The surface that the binder covers on YbeY, an endoribonuclease from Acidothermus cellulolyticus, includes a hydrophobic patch where a helix lies against several strands. Acidic side chains border the patch, and a cluster of histidines sits to one side. All structures here are models, and calculation rather than experiment decides whether a change strengthens binding, weakens it or leaves it alone.

Target sequence: MTVEIANESGVDVDELRLLDLARYVLDRMRIHPLAELSILLVDEGEMAVLHERWMDEPGPTDVLSFPMDELRPGRLDVEIDPDAEPAVLGDVVLCPAVAKQQARHAGHSTQDELELLTVHGILHLLGYDHAEEDAEREMFALQSELLTAWRADRRIAGRPGRKR

The starting design, an 82-residue helical minibinder: NRRERAKRLIEEFKRLVKNGEFLIMSDEEIDEFLEELVGYMSFSEYHKLYKEAEDYIRESPEVRELFLKLQEVFKKYHKIYV

Computed backbone of the complex, before any changes:
């Protein structure tokens, strides 16, 4: 099992969609199929604890990413050696309660926001950053492209000839 | 195998805390052990260890300081993103 999810948030989330999205992103980024990634959903209180502990900032945030193999920069054209040992990418921690607040402001569902944050967190594990304007533009463009493509592909696959 | 090494080092960490042996280790011995541990440790493994030890951390200043040191070493070797 290469992508795992645990929901400790107490909020019902479509976890299978998040797993499918994560696998889609890794495949599109040409990451080894056996690469390891963990997703953790936490409640607002736990996220506030993690946010202060790891970033020295009070209050919850929407996502935290913990890379394991930090020597793996984002490489869109890197071919995977099938004989190489699979990467351990790390962990993405999401807070559905914060995502709900952001989704309401953005005018889409909590699930839509969690999907966005999942892509965002995975790109951080792959070495993308948004500390500089050029890096920010590249990362957000890729994020939007991946999410849009995945949603389009899944809408077509999910709705075969329902109407005449 | 990373997972096997992490598991062994985490069990050793737990043993050192439980029996109080970390209290008589030198600062250099603790630093070397924590750096080796963090080299194999994922956030999920850190998080589980912390949650299992929460009562010890709350009740013992020495255990709390050990975990603060572990956290500092983890931050040193792992970049965290928002």
């Amino acid at each position: 099992m290469t992508v795992e999810i645990a929901n400790e948030s107490g909020v019902d989330v479509d976890e299978l969609r998040l797993l499918d999205l994560a696998r889609y992103v890794l495949d599109r980024m040409r990451i080894h199929p056996l690469a390891e990634l963990s997703i953790l959903l936490v409640d607002e209180g736990e996220m506030a604890v993690l946010h202060e502990r790891w970033m020295d900032e009070p209050g919850p945030t929407d996502v935290l990413s913990f890379p394991m193999d930090e020597l793996r920069p984002g490489r869109l054209d890197v071919e995977i050696d099938p004989d190489a040992e699979p990467a351990v990418l790390g962990d993405v921690v999401l807070c559905p309660a914060v995502a709900k607040q952001q989704a309401r402001h953005a005018g889409h569902s909590t699930q839509d926001e969690l999907e966005l944050l999942t892509v965002h967190g995975i790109l951080h594990l792959l070495g993308y950053d948004h500390a500089e304007e050029d890096a920010e533009r590249e990362m957000f463009a890729l994020q939007s492209e991946l999410l849009t493509a995945w949603r389009a592909d899944r809408r077509i696959a999910g709705r075969p000839g329902r109407k005449r | 195998n990373r997972r096997e090494r992490a598991k062994r080092l985490i069990e050793e960490f737990k043993r050192l805390v439980k029996n109080g042996e970390f209290l008589i280790m030198s600062d250099e011995e603790i630093d070397e052990f924590l750096e080796e541990l963090v080299g194999y440790m994922s956030f999920s493994e850190y998080h589980k260890l912390y949650k299992e030890a929460e009562d010890y951390i709350r009740e013992s200043p020495e255990v709390r300081e050990l975990f603060l040191k572990l956290q500092e070493v983890f931050k040193k070797y792992h970049k965290i993103y928002v």

The binder's third helix sets F43 among target residues L50, W54, F66, D91 and V93, and its fourth helix lies along the target's R53 and W54. Its C-terminal tail pairs with the backbone of target S65 and ends beside target H120, H124 and H130. Every substitution is in the binder, and each variant is compared with the working design, the best found up to that point.

V82Q, at the tip of the tail, is predicted to bind more tightly than the start. Valine rests against target M55 and hydrogen bonds to the histidine cluster only through its backbone. Glutamine keeps the M55 contact and the backbone bonds to H124 and H130, loses the one to H120, and adds side-chain hydrogen bonds to target H51 and T61. Its amide probably satisfies polar groups that valine cannot. This variant becomes the working design.

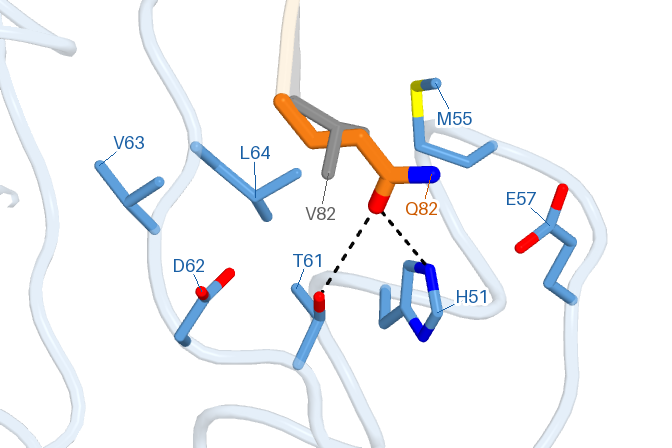
V82Q near target H51, M55 and T61, with the old side chain in gray, the new one in orange and target residues in blue. Throughout, dashed lines are the polar contacts of just the one model drawn; the text follows the consensus of the predictions, so the two can differ.

S44I with H47Y, both in the third helix, scores above the working design. Isoleucine gives up serine's side-chain hydrogen bond to target D91 but keeps the backbone one, and lies against target L40 and D91. Histidine only grazes the target's L40, E46 and L50, whereas tyrosine settles against them and hydrogen bonds to target E8 and E46. Both larger residues plausibly fill space at the patch's edge, though their contributions cannot be separated here. Both are carried forward, alongside Q82.

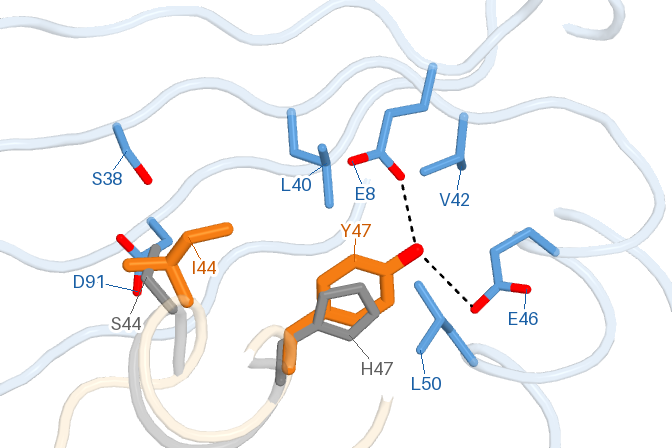
S44I and H47Y with target E8, L40, E46, L50 and D91.

S42N, in the loop before the third helix, is disfavored by the calculation. Serine just brushes target M68 and D91. Asparagine presses against D91, while the backbone hydrogen bond from binder I44 to that residue disappears. The extra bulk may disturb how the start of the helix sits, so serine stays.

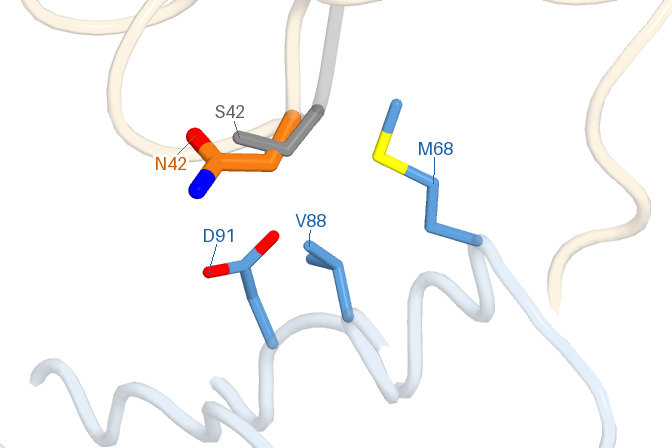
S42N beside target M68, V88 and D91.

S42D is also predicted to bind more weakly. Aspartate likewise meets target D91, now bringing two negative charges together, and binder R2 and H78 lose interactions with target M68. Repulsion probably contributes, but since neutral asparagine also costs something, size may be the shared problem.

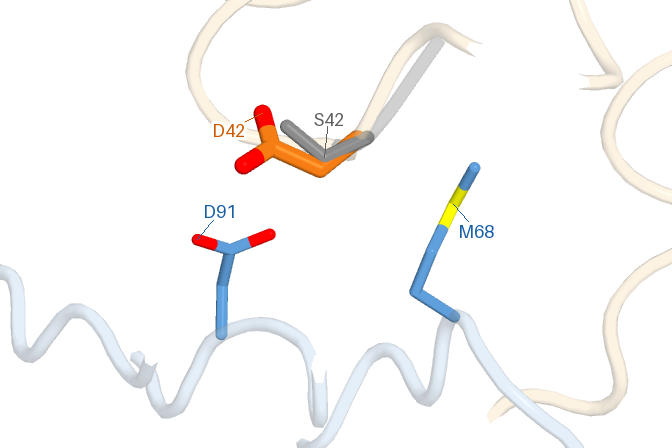
S42D with target M68 and D91.

Combining S42N with H78K gives a variant that is less likely to bind, by the model. Asparagine again meets target D91, and binder I44 again loses its backbone bond. In the tail, histidine lies against target M68 and hydrogen bonds to its backbone, while lysine only skims P67 and M68. Since S42N is unfavorable alone, the lysine's own effect is uncertain.

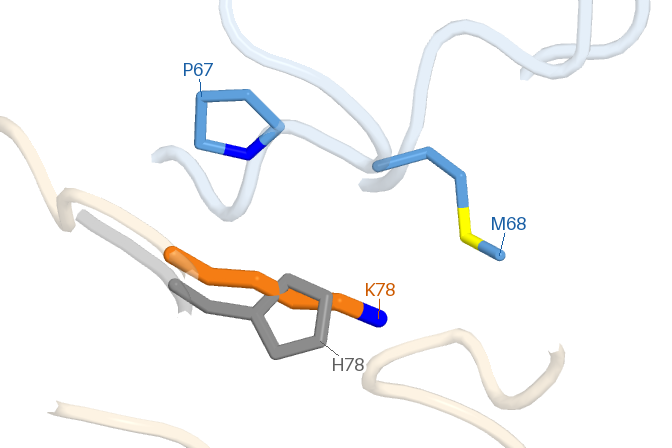
H78K next to target P67 and M68.

I44Q scores below the working design. Glutamine preserves the backbone hydrogen bond to target D91 but loses isoleucine's close fit against target L40 and D91. A branched, nonpolar side chain seems to suit the neighboring leucine better than a flexible, polar one.

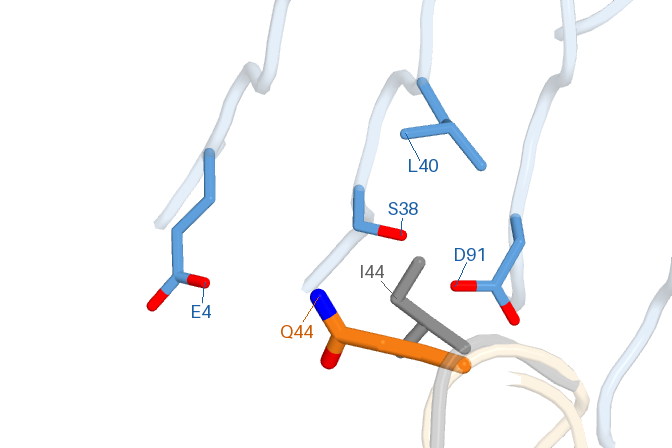
I44Q near target S38, L40 and D91.

The pair E28D and M41S is predicted to be deleterious. Position 28, in the second helix, has no lasting target contact with either residue, and loop position 41 only grazes target M68 before and after. Elsewhere, binder R3 and H78 lose some interactions, but the contacts at the substituted sites do not explain the result.

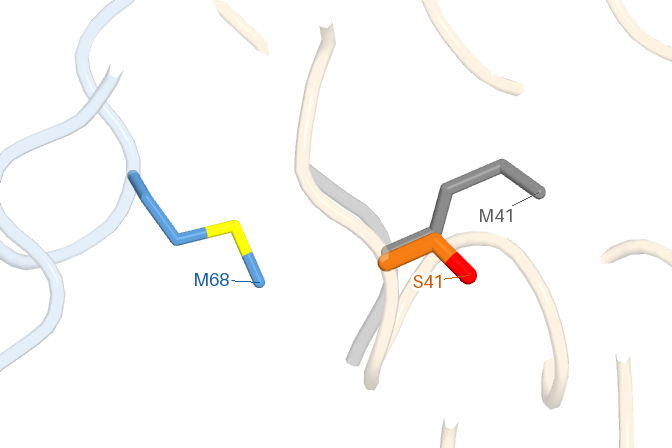
M41S beside target M68.

F43P is predicted to bind far more weakly. Phenylalanine spans the target's L50, W54, F66, D91 and V93 and makes a backbone hydrogen bond to D91. Proline reaches only W54 and F66, and has no backbone NH to donate. Binder I44 picks up contacts with target L50 and F66, apparently without replacing the ring.

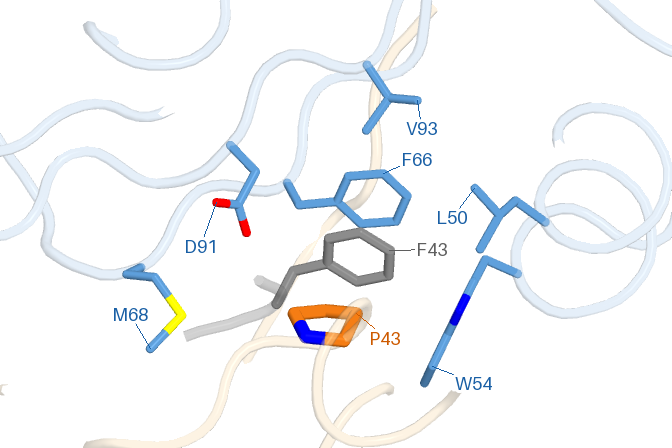
F43P among target L50, W54, F66, D91 and V93.

F43A, too, scores far below the working design. Of phenylalanine's partners, alanine touches only target F66, and the backbone bond to D91 is gone as well. Alanine is comfortable in a helix, so proline's unusual backbone is not needed to explain a large loss here. The likely common cause is removing a large hydrophobic side chain from the middle of the patch.

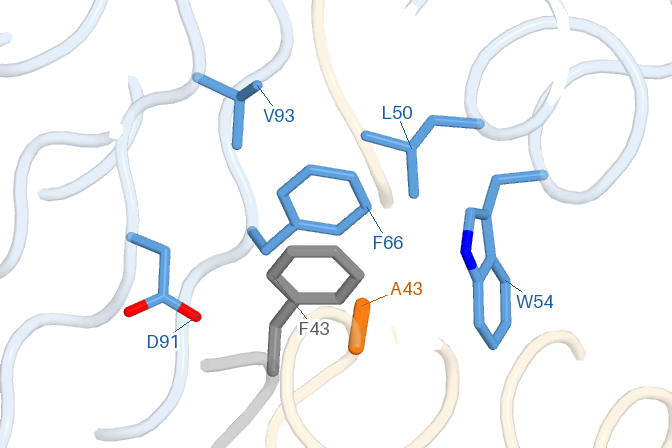
F43A with target L50, W54, F66, D91 and V93.

I44P together with F74Y is strongly disfavored by the calculation. In the working design, I44 contacts target L40 and D91, and F74, in the fourth helix, leans on target W54. The model cannot place this variant reliably, so there are no new contacts to interpret. Proline could not donate the backbone hydrogen bond to D91, but the tyrosine may also contribute.

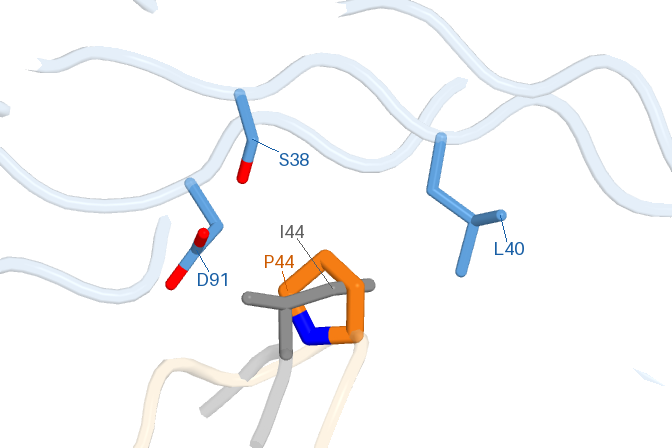
I44P near target S38, L40 and D91.

Q82H is predicted to bind more weakly. In the current working design, glutamine hydrogen bonds to target E57 as well as H51 and T61. Histidine keeps the M55 contact and the backbone bond to H124, but loses those side-chain bonds and the backbone bond to H130. Polarity alone seems insufficient: glutamine's flexible reach probably finds partners that both valine and a rigid ring miss.

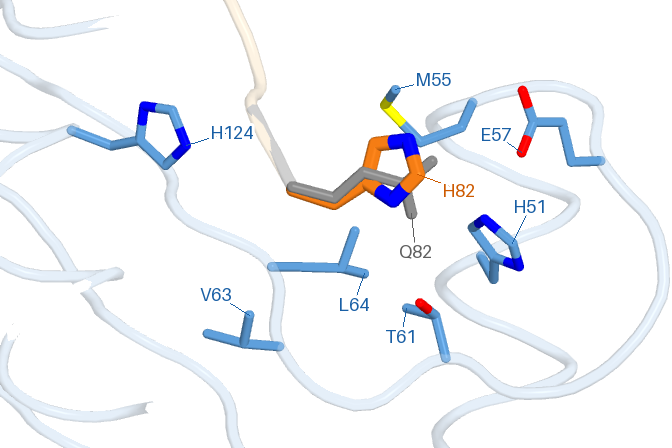
Q82H among target H51, M55, E57, T61 and H124.

Y40E with M41N is predicted to be neutral. These positions, at the end of the second helix and in the following loop, make only glancing contact with target M68 in either form, which may explain the tolerance. Other contacts come and go with no clear net effect, and the working design is unchanged.

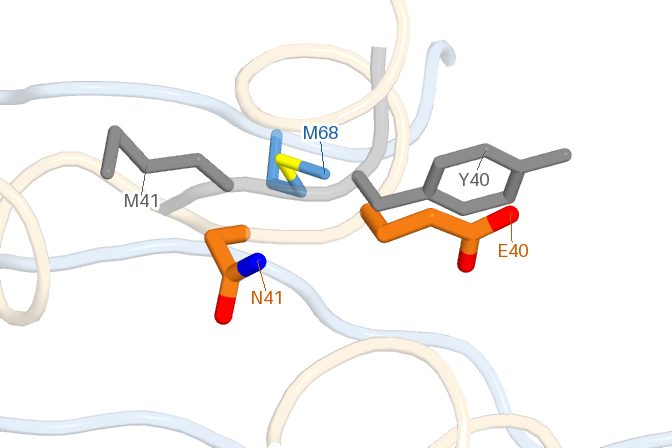
Y40E and M41N beside target M68.

Y47I makes the design much less likely to bind, by the model. Isoleucine retains contact with target L50 but loses L40 and E46, along with tyrosine's hydrogen bonds to target E8 and E46. This single substitution suggests that hydrophobicity is not enough here: the site seems to need a long, flat side chain with a hydrogen-bonding tip.

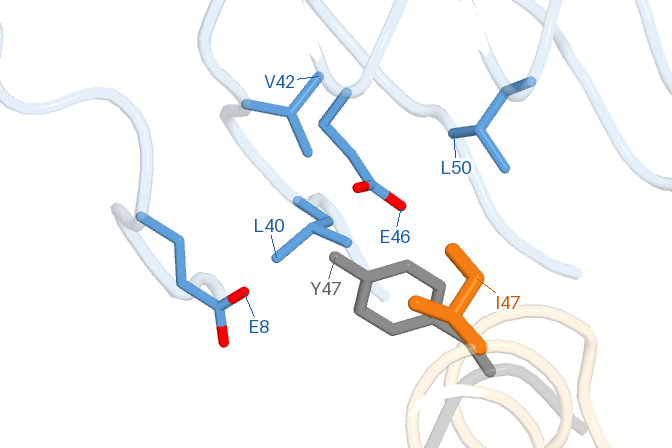
Y47I with target E8, L40, V42, E46 and L50.

Y47M plus Y50D scores far below the working design. Methionine, like isoleucine, keeps only the contact with target L50. A helical turn away, binder Y50 lies against target R53 and hydrogen bonds to it, and aspartate exchanges this for a salt bridge. The new charge pair does not rescue the variant, although losing Y47 could account for much of the drop.

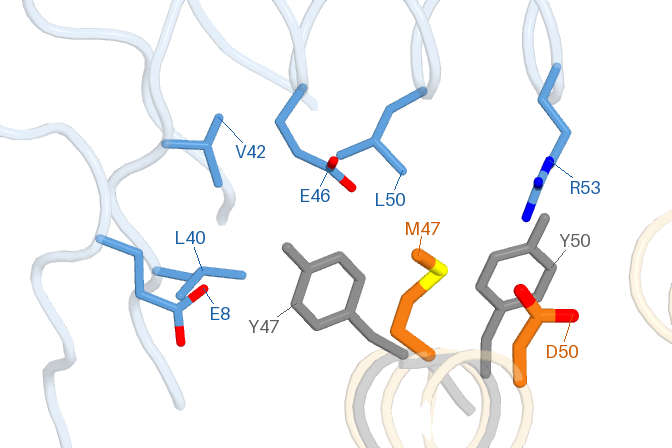
Y47M and Y50D near target E8, E46, L50 and R53.

The combination of K75L and Y81N is predicted to be deleterious. In the fourth helix, leucine still touches target W54 but lacks lysine's salt bridge to target D56 and hydrogen bond to the R53 backbone. In the tail, asparagine retains the backbone pairing with target S65 and the contact with H124, but loses tyrosine's contacts with P67 and D129. Either substitution could be responsible.

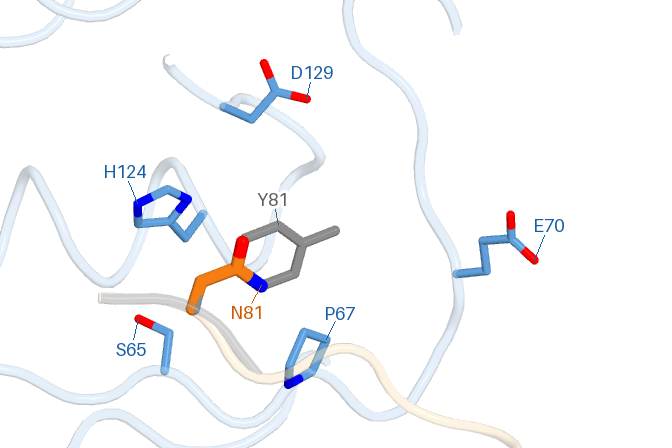
Y81N with target S65, P67, H124 and D129.

R3Y with Y81N is predicted to bind more weakly. Arginine, in the first helix, forms a salt bridge with target E36 and touches V88, whereas tyrosine finds no stable partner. Asparagine again loses target P67 and D129. Its recurrence casts suspicion on Y81N, but the lost salt bridge is a competing explanation.

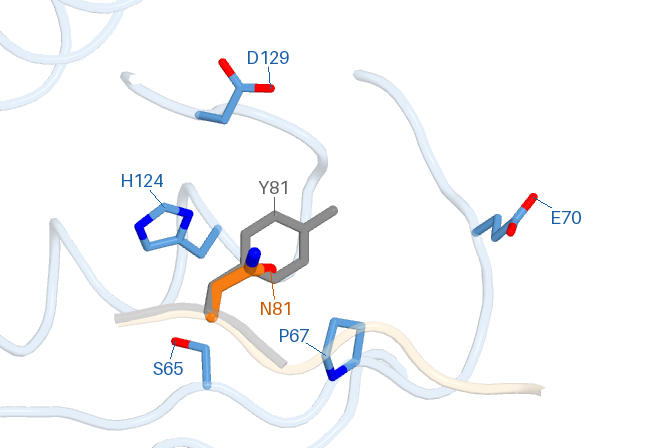
Y81N beside target S65, P67, E70, H124 and D129.

Y46R and Y47E together are heavily disfavored by the calculation. Arginine keeps tyrosine's contact with target W54 but puts a positive charge near target R53. Glutamate still touches target L50 and gains a salt bridge to R53 and a hydrogen bond to W54, yet it loses the bonds to target E8 and E46 and sits close to E46's negative charge. Repulsion and the missing Y47 ring probably outweigh the new polar contacts.

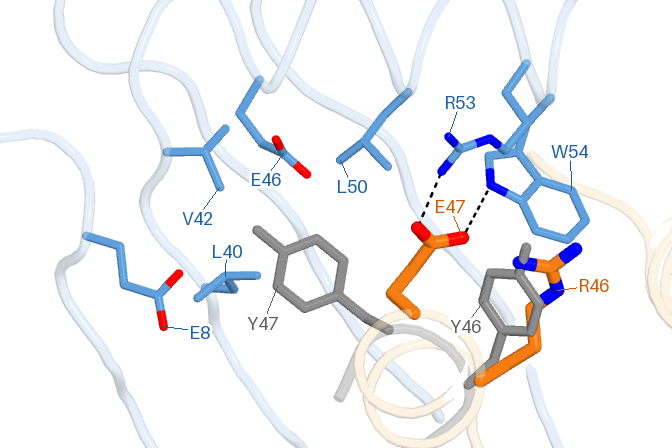
Y46R and Y47E among target E8, E46, L50, R53 and W54.

K75R with Y81Q scores below the working design. Arginine preserves lysine's contact with target W54 and salt bridge to D56, shifting its hydrogen bond from the backbone of R53 to that of W54. Glutamine, like asparagine, keeps target S65 and H124 but loses P67 and D129. Because the change at 75 is conservative, the missing ring at 81 is the likelier cause, though it is never tested alone.

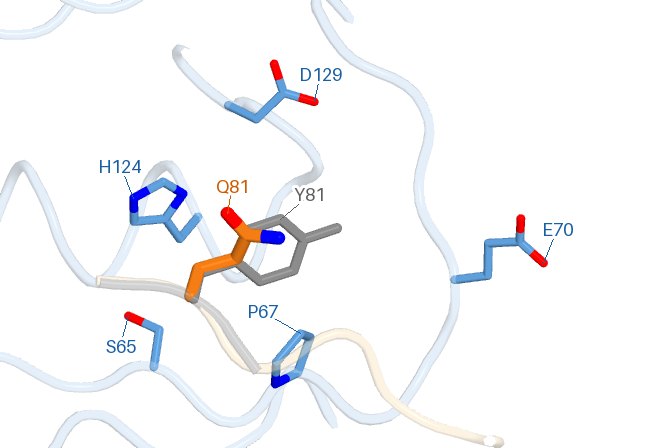
Y81Q with target S65, P67, H124 and D129.

The best design overall carries S44I, H47Y and V82Q. It is predicted to bind far more tightly than the start, and its interface is modelled with confidence.

Final sequence: NRRERAKRLIEEFKRLVKNGEFLIMSDEEIDEFLEELVGYMSFIEYYKLYKEAEDYIRESPEVRELFLKLQEVFKKYHKIYQ

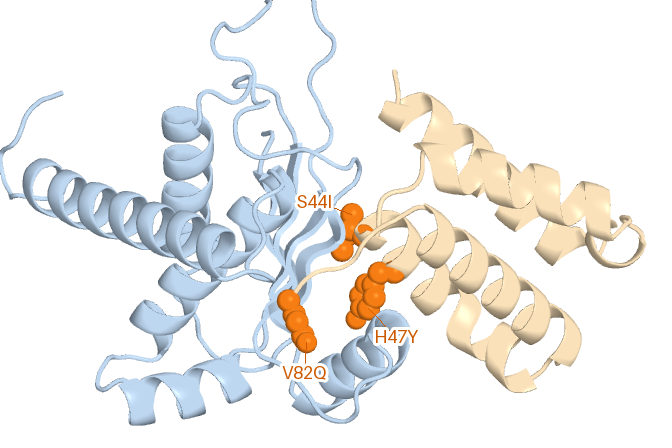
The whole final complex, with the target in pale blue, the binder in pale orange and the side chains that differ from the start as orange spheres.

For this target, the predictions favor an interface built around the binder's third helix and tail. Position 43 wants a large hydrophobic ring against target L50, W54, F66 and V93. Position 47 wants tyrosine, which both covers nonpolar surface and hydrogen bonds to target E8 and E46. At 44, the calculation prefers a nonpolar side chain against target L40, with a backbone free to bond to D91. At 82, it prefers a flexible amide that reaches target H51, E57 and T61. Evidence from paired substitutions more tentatively supports an aromatic ring at 81 and positive charges at 3 and 75, facing target E36 and D56.

The predictions argue against small residues at 43, aliphatic replacements at 47, anything bulkier than serine at 42, and charges placed beside like charges on the target. Binder positions 40 and 41 accept some polar replacements, but even changes at the margins can lower predicted binding.